# Shaping a nanobody against a Leptospira lumazine-binding family protein

The starting design is a 124-residue nanobody (VHH) that rests all three of its CDR loops on a lumazine-binding family protein from Leptospira. Every structure and binding effect described here is predicted by computation, and none is measured in a laboratory.

Target sequence, possibly one domain of the protein: MADLLSSTSDMDKAELQSLVAKFVKGGDEQNVEILDDVLHPDYRITFAFPGETKVTILNREVYLQMLRDKKLGGRKRDTTIEDISIRGNVAVVRAKLQSPVMRFNIFFSFINTGSGWKLISDLPFAEMIG

Starting design: QVKLEESGGGSVQTGGSLRLTCAASGRTSRVFIMGWFRQAPGKEREFVSGISLAWVNTGYADSVKGRFTISRDNAKNTVDLQMNSLKPEDTAIYYCAASRAFFLSSSPEDYNYWGQGTQVTVSS

Folding the sequences together gives this model.
Amino acid sequence: MADLLSSTSDMDKAELQSLVAKFVKGGDEQNVEILDDVLHPDYRITFAFPGETKVTILNREVYLQMLRDKKLGGRKRDTTIEDISIRGNVAVVRAKLQSPVMRFNIFFSFINTGSGWKLISDLPFAEMIG
Amino acid sequence: QVKLEESGGGSVQTGGSLRLTCAASGRTSRVFIMGWFRQAPGKEREFVSGISLAWVNTGYADSVKGRFTISRDNAKNTVDLQMNSLKPEDTAIYYCAASRAFFLSSSPEDYNYWGQGTQVTVSS
């Protein structure tokens, strides 16, 4: 029982790492086809700024359309996975992404409802490097 | 906290060129967008051009598309607006603006910081 759960957790962690890599590649290349198998249908990204009460939430369709329109993405970002926490069919991946001009600290939330892991939300904290 | 200083304004004849520069200083780590607005006498402040410092995109008002180019020096917190083929209707005070939002907007309400403006005058 413990060995099976440990082996399943290792497979899940590898899948989650692969999904984060695909999410970053899809954004960096502005290639929405890569994201079709990554994003849950109810995917949302939430932007919040220190000192402001308003947040911005983009749903899946808006996020993908902004990539198609080149309003988001397009810079190469290096990814470091800092932590993966899995509880049953939900997981959080904490990652750092860095381009030449920006650093992102992101909490990625994944869910598995039977057809594999999908990214359901992310919550980035972004800063300009300088 | 964020200070914007415009430079490069002045007077030119129709068909001339000017280059505006906006230098940002202070706490700029959450400034992701910079742009230019302009205001002619008796008119509302209108969007001219914007650039994402985080992403690769730029935006232009239809009236300046093809004549104006916005660019950024990645090593500096400066943004330039190259204005070519200037017309008398381009005469205005040009304001640099900056936003903590991730996305370009043509609405002045979405910009958190503003410069004092620089006059551009285009004579016939």

Residues are numbered sequentially along each chain, not by an antibody scheme. In the binder's CDR1, S29 forms a backbone-to-backbone hydrogen bond with target M128, R30 leans on target F49, and F32 sits among target F49, M102, A126, E127 and M128. CDR2 follows a target loop, with binder W55 against target L72, G73, R77 and nearby F104. In CDR3, binder F102 and F103 cover a hydrophobic surface around target F47, while binder R100 forms a salt bridge with target E52.

Each step mutates the current lead, meaning the best design so far, and is compared with it.

## CDR1 and the target strand around E127

Step 1. What happens when S29R puts a long, positive side chain into CDR1?

Result: Predicted binding is about the same, so the starting design remains the current lead. R29 keeps the backbone bond to target M128 and adds a salt bridge with target E127, but it also comes close to target R103. The attraction and the like-charge repulsion may cancel.

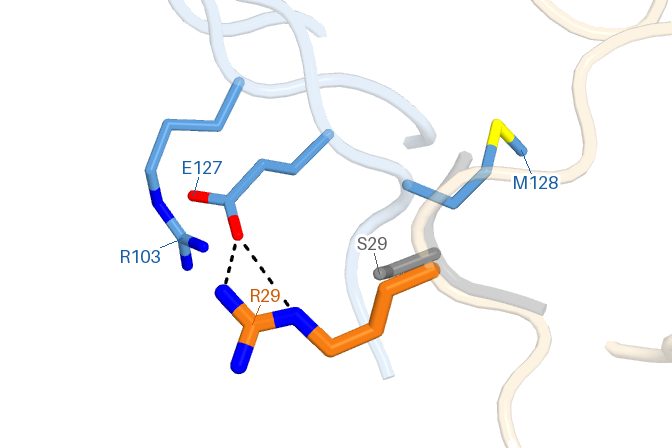
S29R is shown with the old side chain in gray, the new one in orange, and target R103, E127 and M128 in blue. Dashes in these pictures mark polar contacts in a single prediction; the text counts only contacts that most of the models share.

Step 2. How does the design respond to R30Y, an aromatic ring at the next CDR1 position?

Result: This is a predicted gain, and R30Y is carried forward. Where arginine rested on target F49, tyrosine meets target P50, F125 and E127. A flat ring plausibly suits the proline and phenylalanine surfaces. Elsewhere, binder N57 trades its contact with target K71 for hydrogen bonds to the backbone of target K70 and G73, and binder L104 gains a backbone bond with target K71.

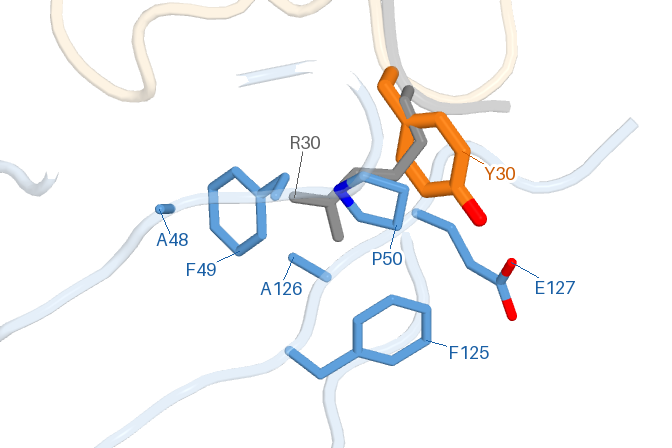
R30Y appears with target F49, P50, F125 and E127.

Step 3. What does T28V do by replacing a hydroxyl with a methyl group in CDR1?

Result: The prediction hardly moves, and T28 stays. Either side chain only grazes target M128, which probably leaves its polarity with little influence. A few CDR3 contacts shift without a net effect.

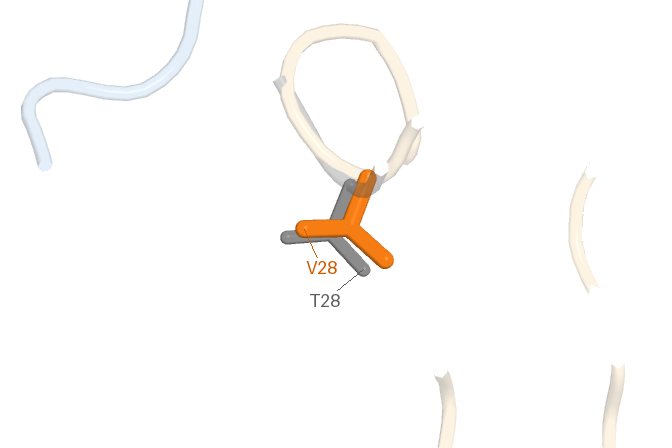
T28V is shown with no target residue near enough to draw.

Step 4. How does S29R fare with Y30 beside it?

Result: This time it brings a predicted gain and joins the current lead. R29 retains the backbone bond to target M128 and lies against target E127, while binder F102 picks up target I45. No close approach to target R103 appears, which may explain the difference from step 1. The value of a mutation can depend on its neighbours.

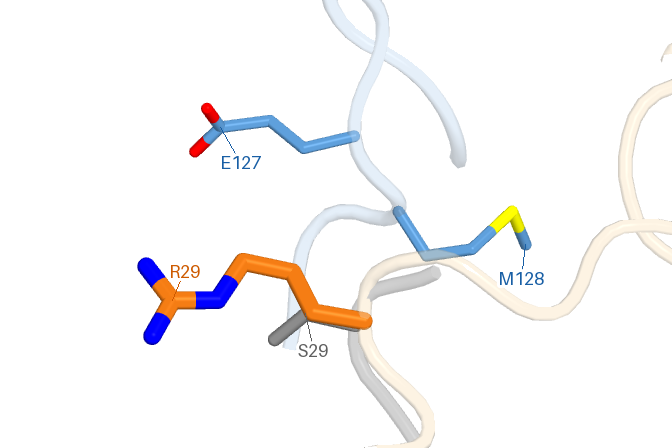
S29R is drawn beside target E127 and M128.

Step 5. What follows when R29H and Y30M change both CDR1 positions together?

Result: A large predicted loss follows, and neither mutation is kept. H29 preserves the backbone bond to target M128, and M30 still touches target P50 and F125, but both positions lose target E127. Uncovering that residue may be costly, although the blame cannot be divided between the two mutations.

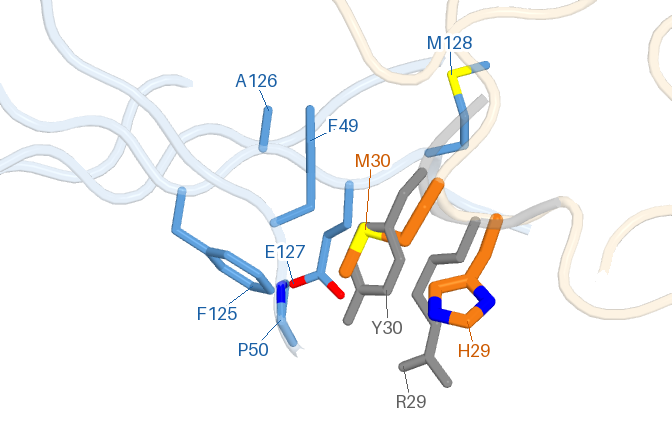
R29H and Y30M are shown with target P50, F125, E127 and M128.

## The target's R75 loop and F47 patch

Step 6. What is the effect of V56E, which introduces a negative charge into CDR2?

Result: There is no clear predicted change, so the current lead keeps V56. Valine's packing against target R75 gives way to a salt bridge with it, while binder W55 loses target R77. An ion pair must repay the cost of shedding water, and this one may only break even.

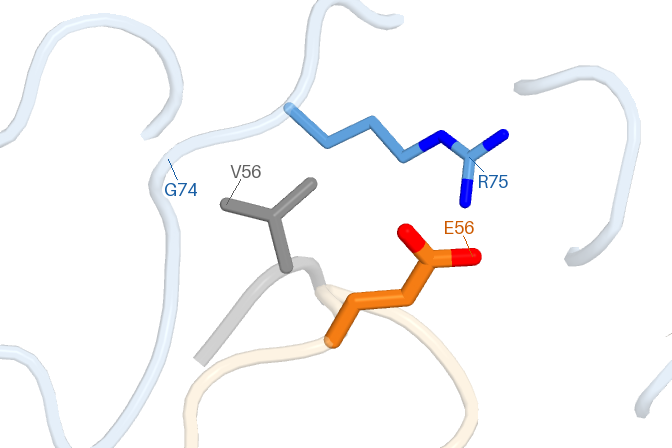
V56E appears next to target G74 and R75.

Step 7. How does F102L, a smaller hydrophobic side chain in CDR3, affect the design?

Result: The mutation gives a predicted gain and is retained. Phenylalanine contacts target I45, F47, F49 and P124, whereas leucine contacts target F47, F49 and F104. The branched side chain may fit more comfortably among these rings, though the contacts alone do not settle why.

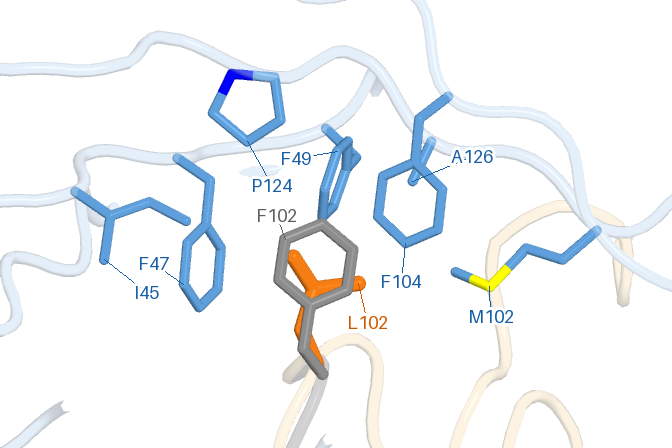
F102L is shown among target I45, F47, F49, F104 and P124.

## Aromatic side chains across the three loops

Step 8. What happens when Y30F removes the hydroxyl from this CDR1 ring?

Result: Predicted binding holds level, and Y30 stays. In this comparison both rings touch target F49, P50, F125 and E127. That suggests the ring does the work and the hydroxyl adds little.

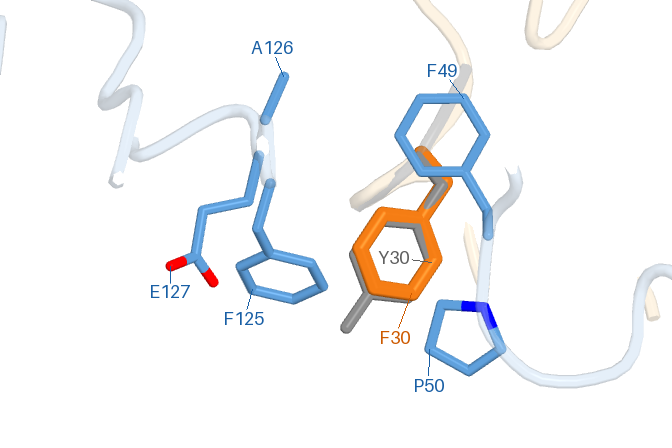
Y30F is drawn with target F49, P50, F125 and E127.

Step 9. What comes of W55T, which swaps the CDR2 tryptophan for a small polar residue?

Result: The outcome is about even in the prediction, and the current lead keeps W55. Tryptophan spans target L72, G73, R75, R77 and F104, while threonine reaches only R75. Binder L102 also loses target F104. The contacts do not explain why so much packing can go at no clear cost.

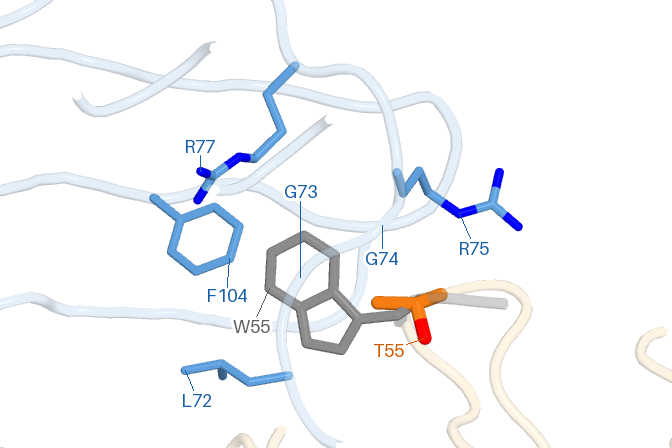
W55T appears with target L72, G73, R75, R77 and F104.

Step 10. How does R27W, a bulky ring in place of a charge in CDR1, turn out?

Result: It makes no appreciable predicted difference and is set aside. Neither side chain has a lasting contact with the target, so the ring probably has nothing to cover. A salt bridge from binder R29 to target E127, present in the current lead in this comparison, disappears without an evident penalty.

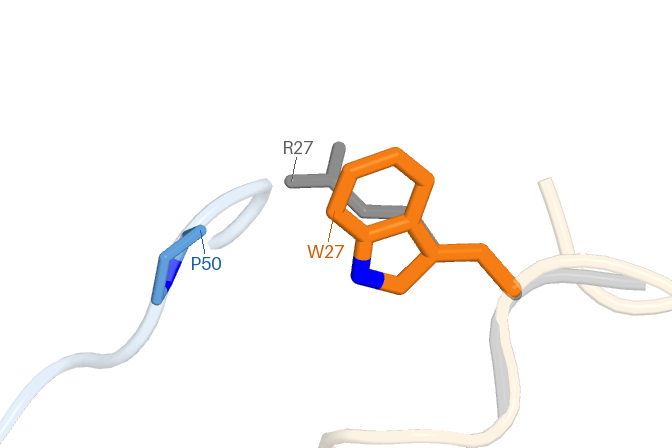
R27W is shown with target P50.

Step 11. What does F103L do, applying the substitution from step 7 to the adjacent CDR3 position?

Result: The predicted loss is large, and F103 stays. Leucine still touches target F47, L58 and M66 but no longer reaches target K71 and L72. Binder Y30, W55 and N57 also lose contacts, despite some new packing by binder L53 and N57. The full ring seems necessary to span the gap from the target's hydrophobic patch to its loop.

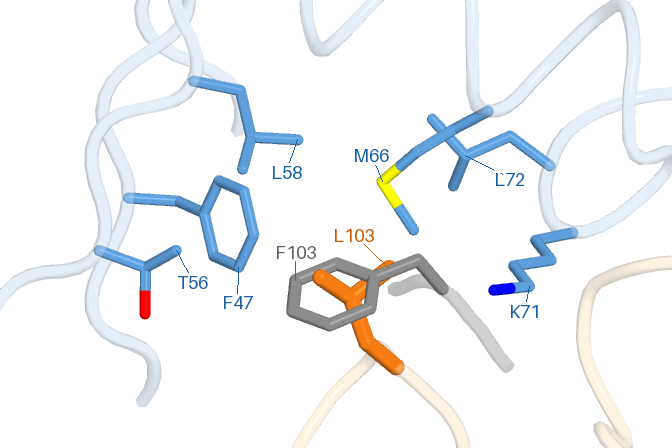
F103L is drawn among target F47, L58, M66, K71 and L72.

Step 12. How does the same exchange play out in CDR1, as F32L?

Result: It produces a large predicted loss and is dropped. Leucine keeps target F49, M102 and M128 but gives up target A126 and E127. Binder L53 gains a contact, while binder Y30, N57 and L102 each give up a partner. Phenylalanine probably fills this site more completely and may help seat the surrounding loops.

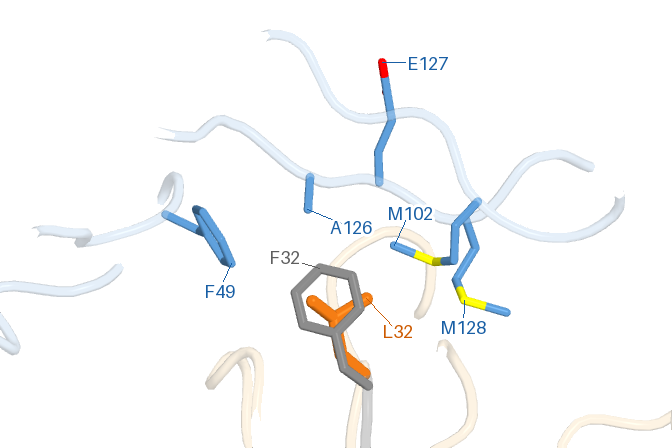
F32L appears with target F49, M102, A126, E127 and M128.

## The target loop from K70 to R75 and its surroundings

Step 13. What happens when I33V in CDR1 is paired with V56P in CDR2?

Result: The pair yields a predicted gain, and both mutations enter the current lead. Position 33 has no stable target contact before or after. At position 56, valine only brushes target G74 and R75 in this comparison, whereas proline settles against both. Binder L53 gains target M128, while binder N57 loses a hydrogen bond to target Q30 and binder L102 loses target F104. Proline may hold CDR2 in a suitable shape, but its effect cannot be separated from that of I33V.

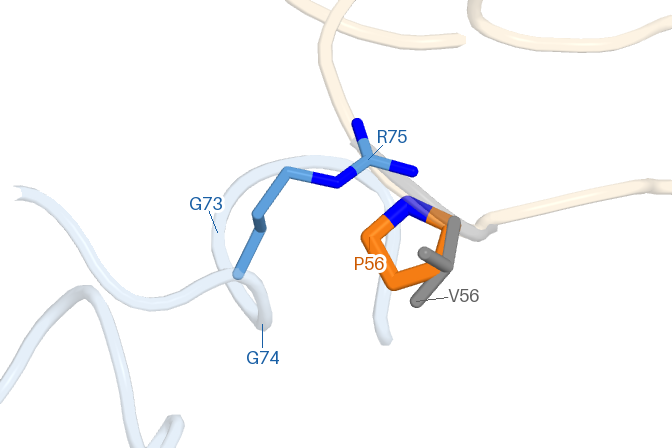
V56P is shown beside target G73, G74 and R75.

Step 14. What is the effect of N57D, which turns a CDR2 amide into a carboxylate?

Result: A predicted loss leaves N57 in place. Asparagine hydrogen-bonds to the backbone of target K70 and G73, whereas aspartate simply rests against target K71. The likely reason is that an amide can donate hydrogen bonds to backbone carbonyls and a carboxylate cannot. Binder Y30, W55 and R100 lose contacts as well.

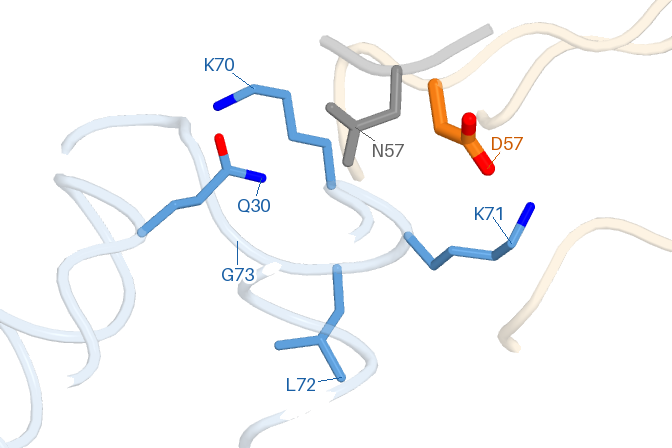
N57D is drawn with target Q30, K70, K71 and G73.

Step 15. How do F32Y in CDR1 and L104F in CDR3 fare together?

Result: They cause a large predicted loss, and both are discarded. Y32 adds a hydrogen bond to the backbone of target A126 but loses target E127. Binder L104 both touches target K71 and shares a backbone bond with it, while its replacement makes no lasting contact. Binder N57 gains target K71, and binder Y30 and W55 shed some packing. Either larger side chain could be disturbing the fit.

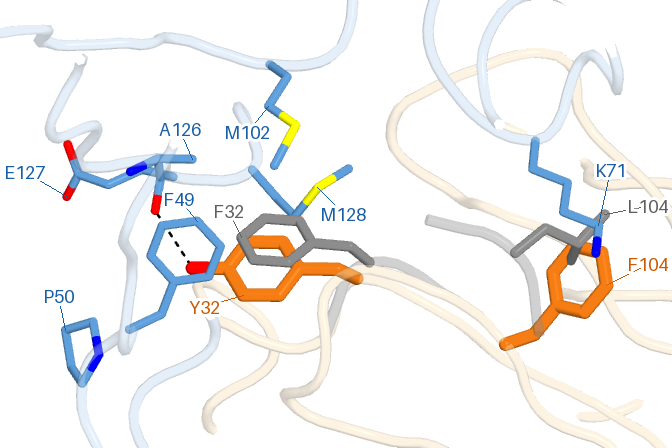
F32Y and L104F appear with target F49, K71, M102, A126, E127 and M128.

Step 16. What follows from combining Y30M in CDR1 with P56Y in CDR2?

Result: The prediction shows a large loss, so the current lead stands. M30 keeps target F125 but lets go of target F49, P50 and E127. Y56 only skims target R75 and V101, in place of proline's packing on target G74 and R75. Binder A54 and R100 lose hydrogen bonds, although binder L102 gains packing. Both designs containing Y30M fare poorly, which hints at a preference for a ring there, but neither tests it alone.

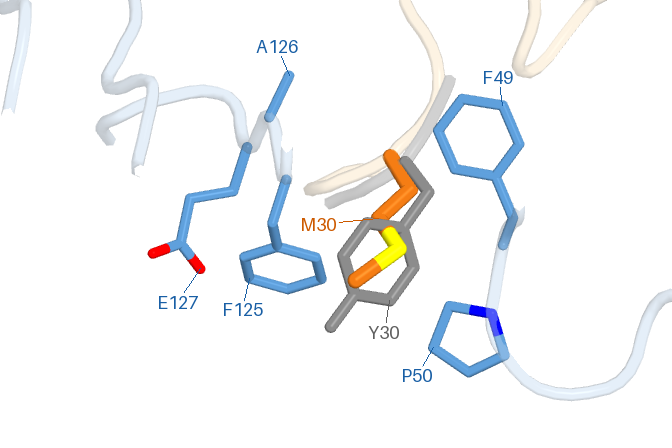
Y30M is shown with target F49, P50, F125 and E127.

## The interface as a whole

The best design carries S29R, R30Y, I33V, V56P and F102L. It represents a large predicted gain over the start, and its interface is modelled with confidence.

Final design: QVKLEESGGGSVQTGGSLRLTCAASGRTRYVFVMGWFRQAPGKEREFVSGISLAWPNTGYADSVKGRFTISRDNAKNTVDLQMNSLKPEDTAIYYCAASRALFLSSSPEDYNYWGQGTQVTVSS

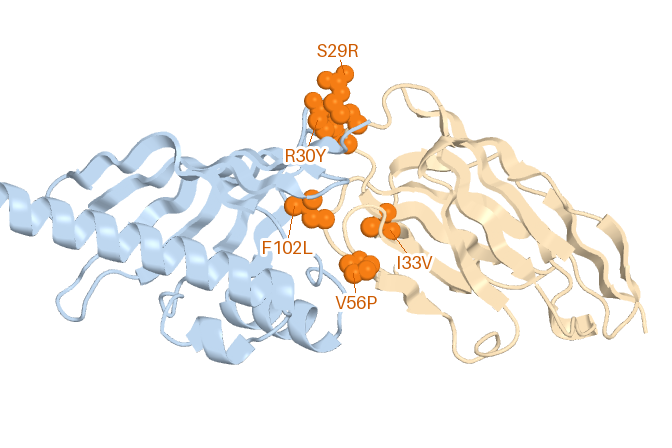
The final complex shows the target in pale blue and the binder in pale orange, with side chains that differ from the start as orange spheres.

Against this target, the predictions favor a closely fitted hydrophobic core. Binder F32 and F103 have the clearest support, since leucine at either position brings a large predicted loss. Position 102 instead prefers leucine to phenylalanine. Position 30 does well with tyrosine or phenylalanine against target P50 and F125, and with Y30 present, arginine is favored at position 29, beside target E127.

Along the target loop, the predictions favor the hydrogen-bonding amide of binder N57, and P56 together with V33. Binder L104 is worth keeping for its contacts with target K71, though it is changed only as part of a pair.

The models argue against aspartate at binder position 57 and against the combinations R29H with Y30M, Y30M with P56Y, and F32Y with L104F. They offer no reward for T28V or R27W at the margin, or for the salt bridge made by V56E, and they tolerate threonine in place of W55. What they favor is side chains whose shape and hydrogen bonding match each site, which size or extra contacts alone do not ensure.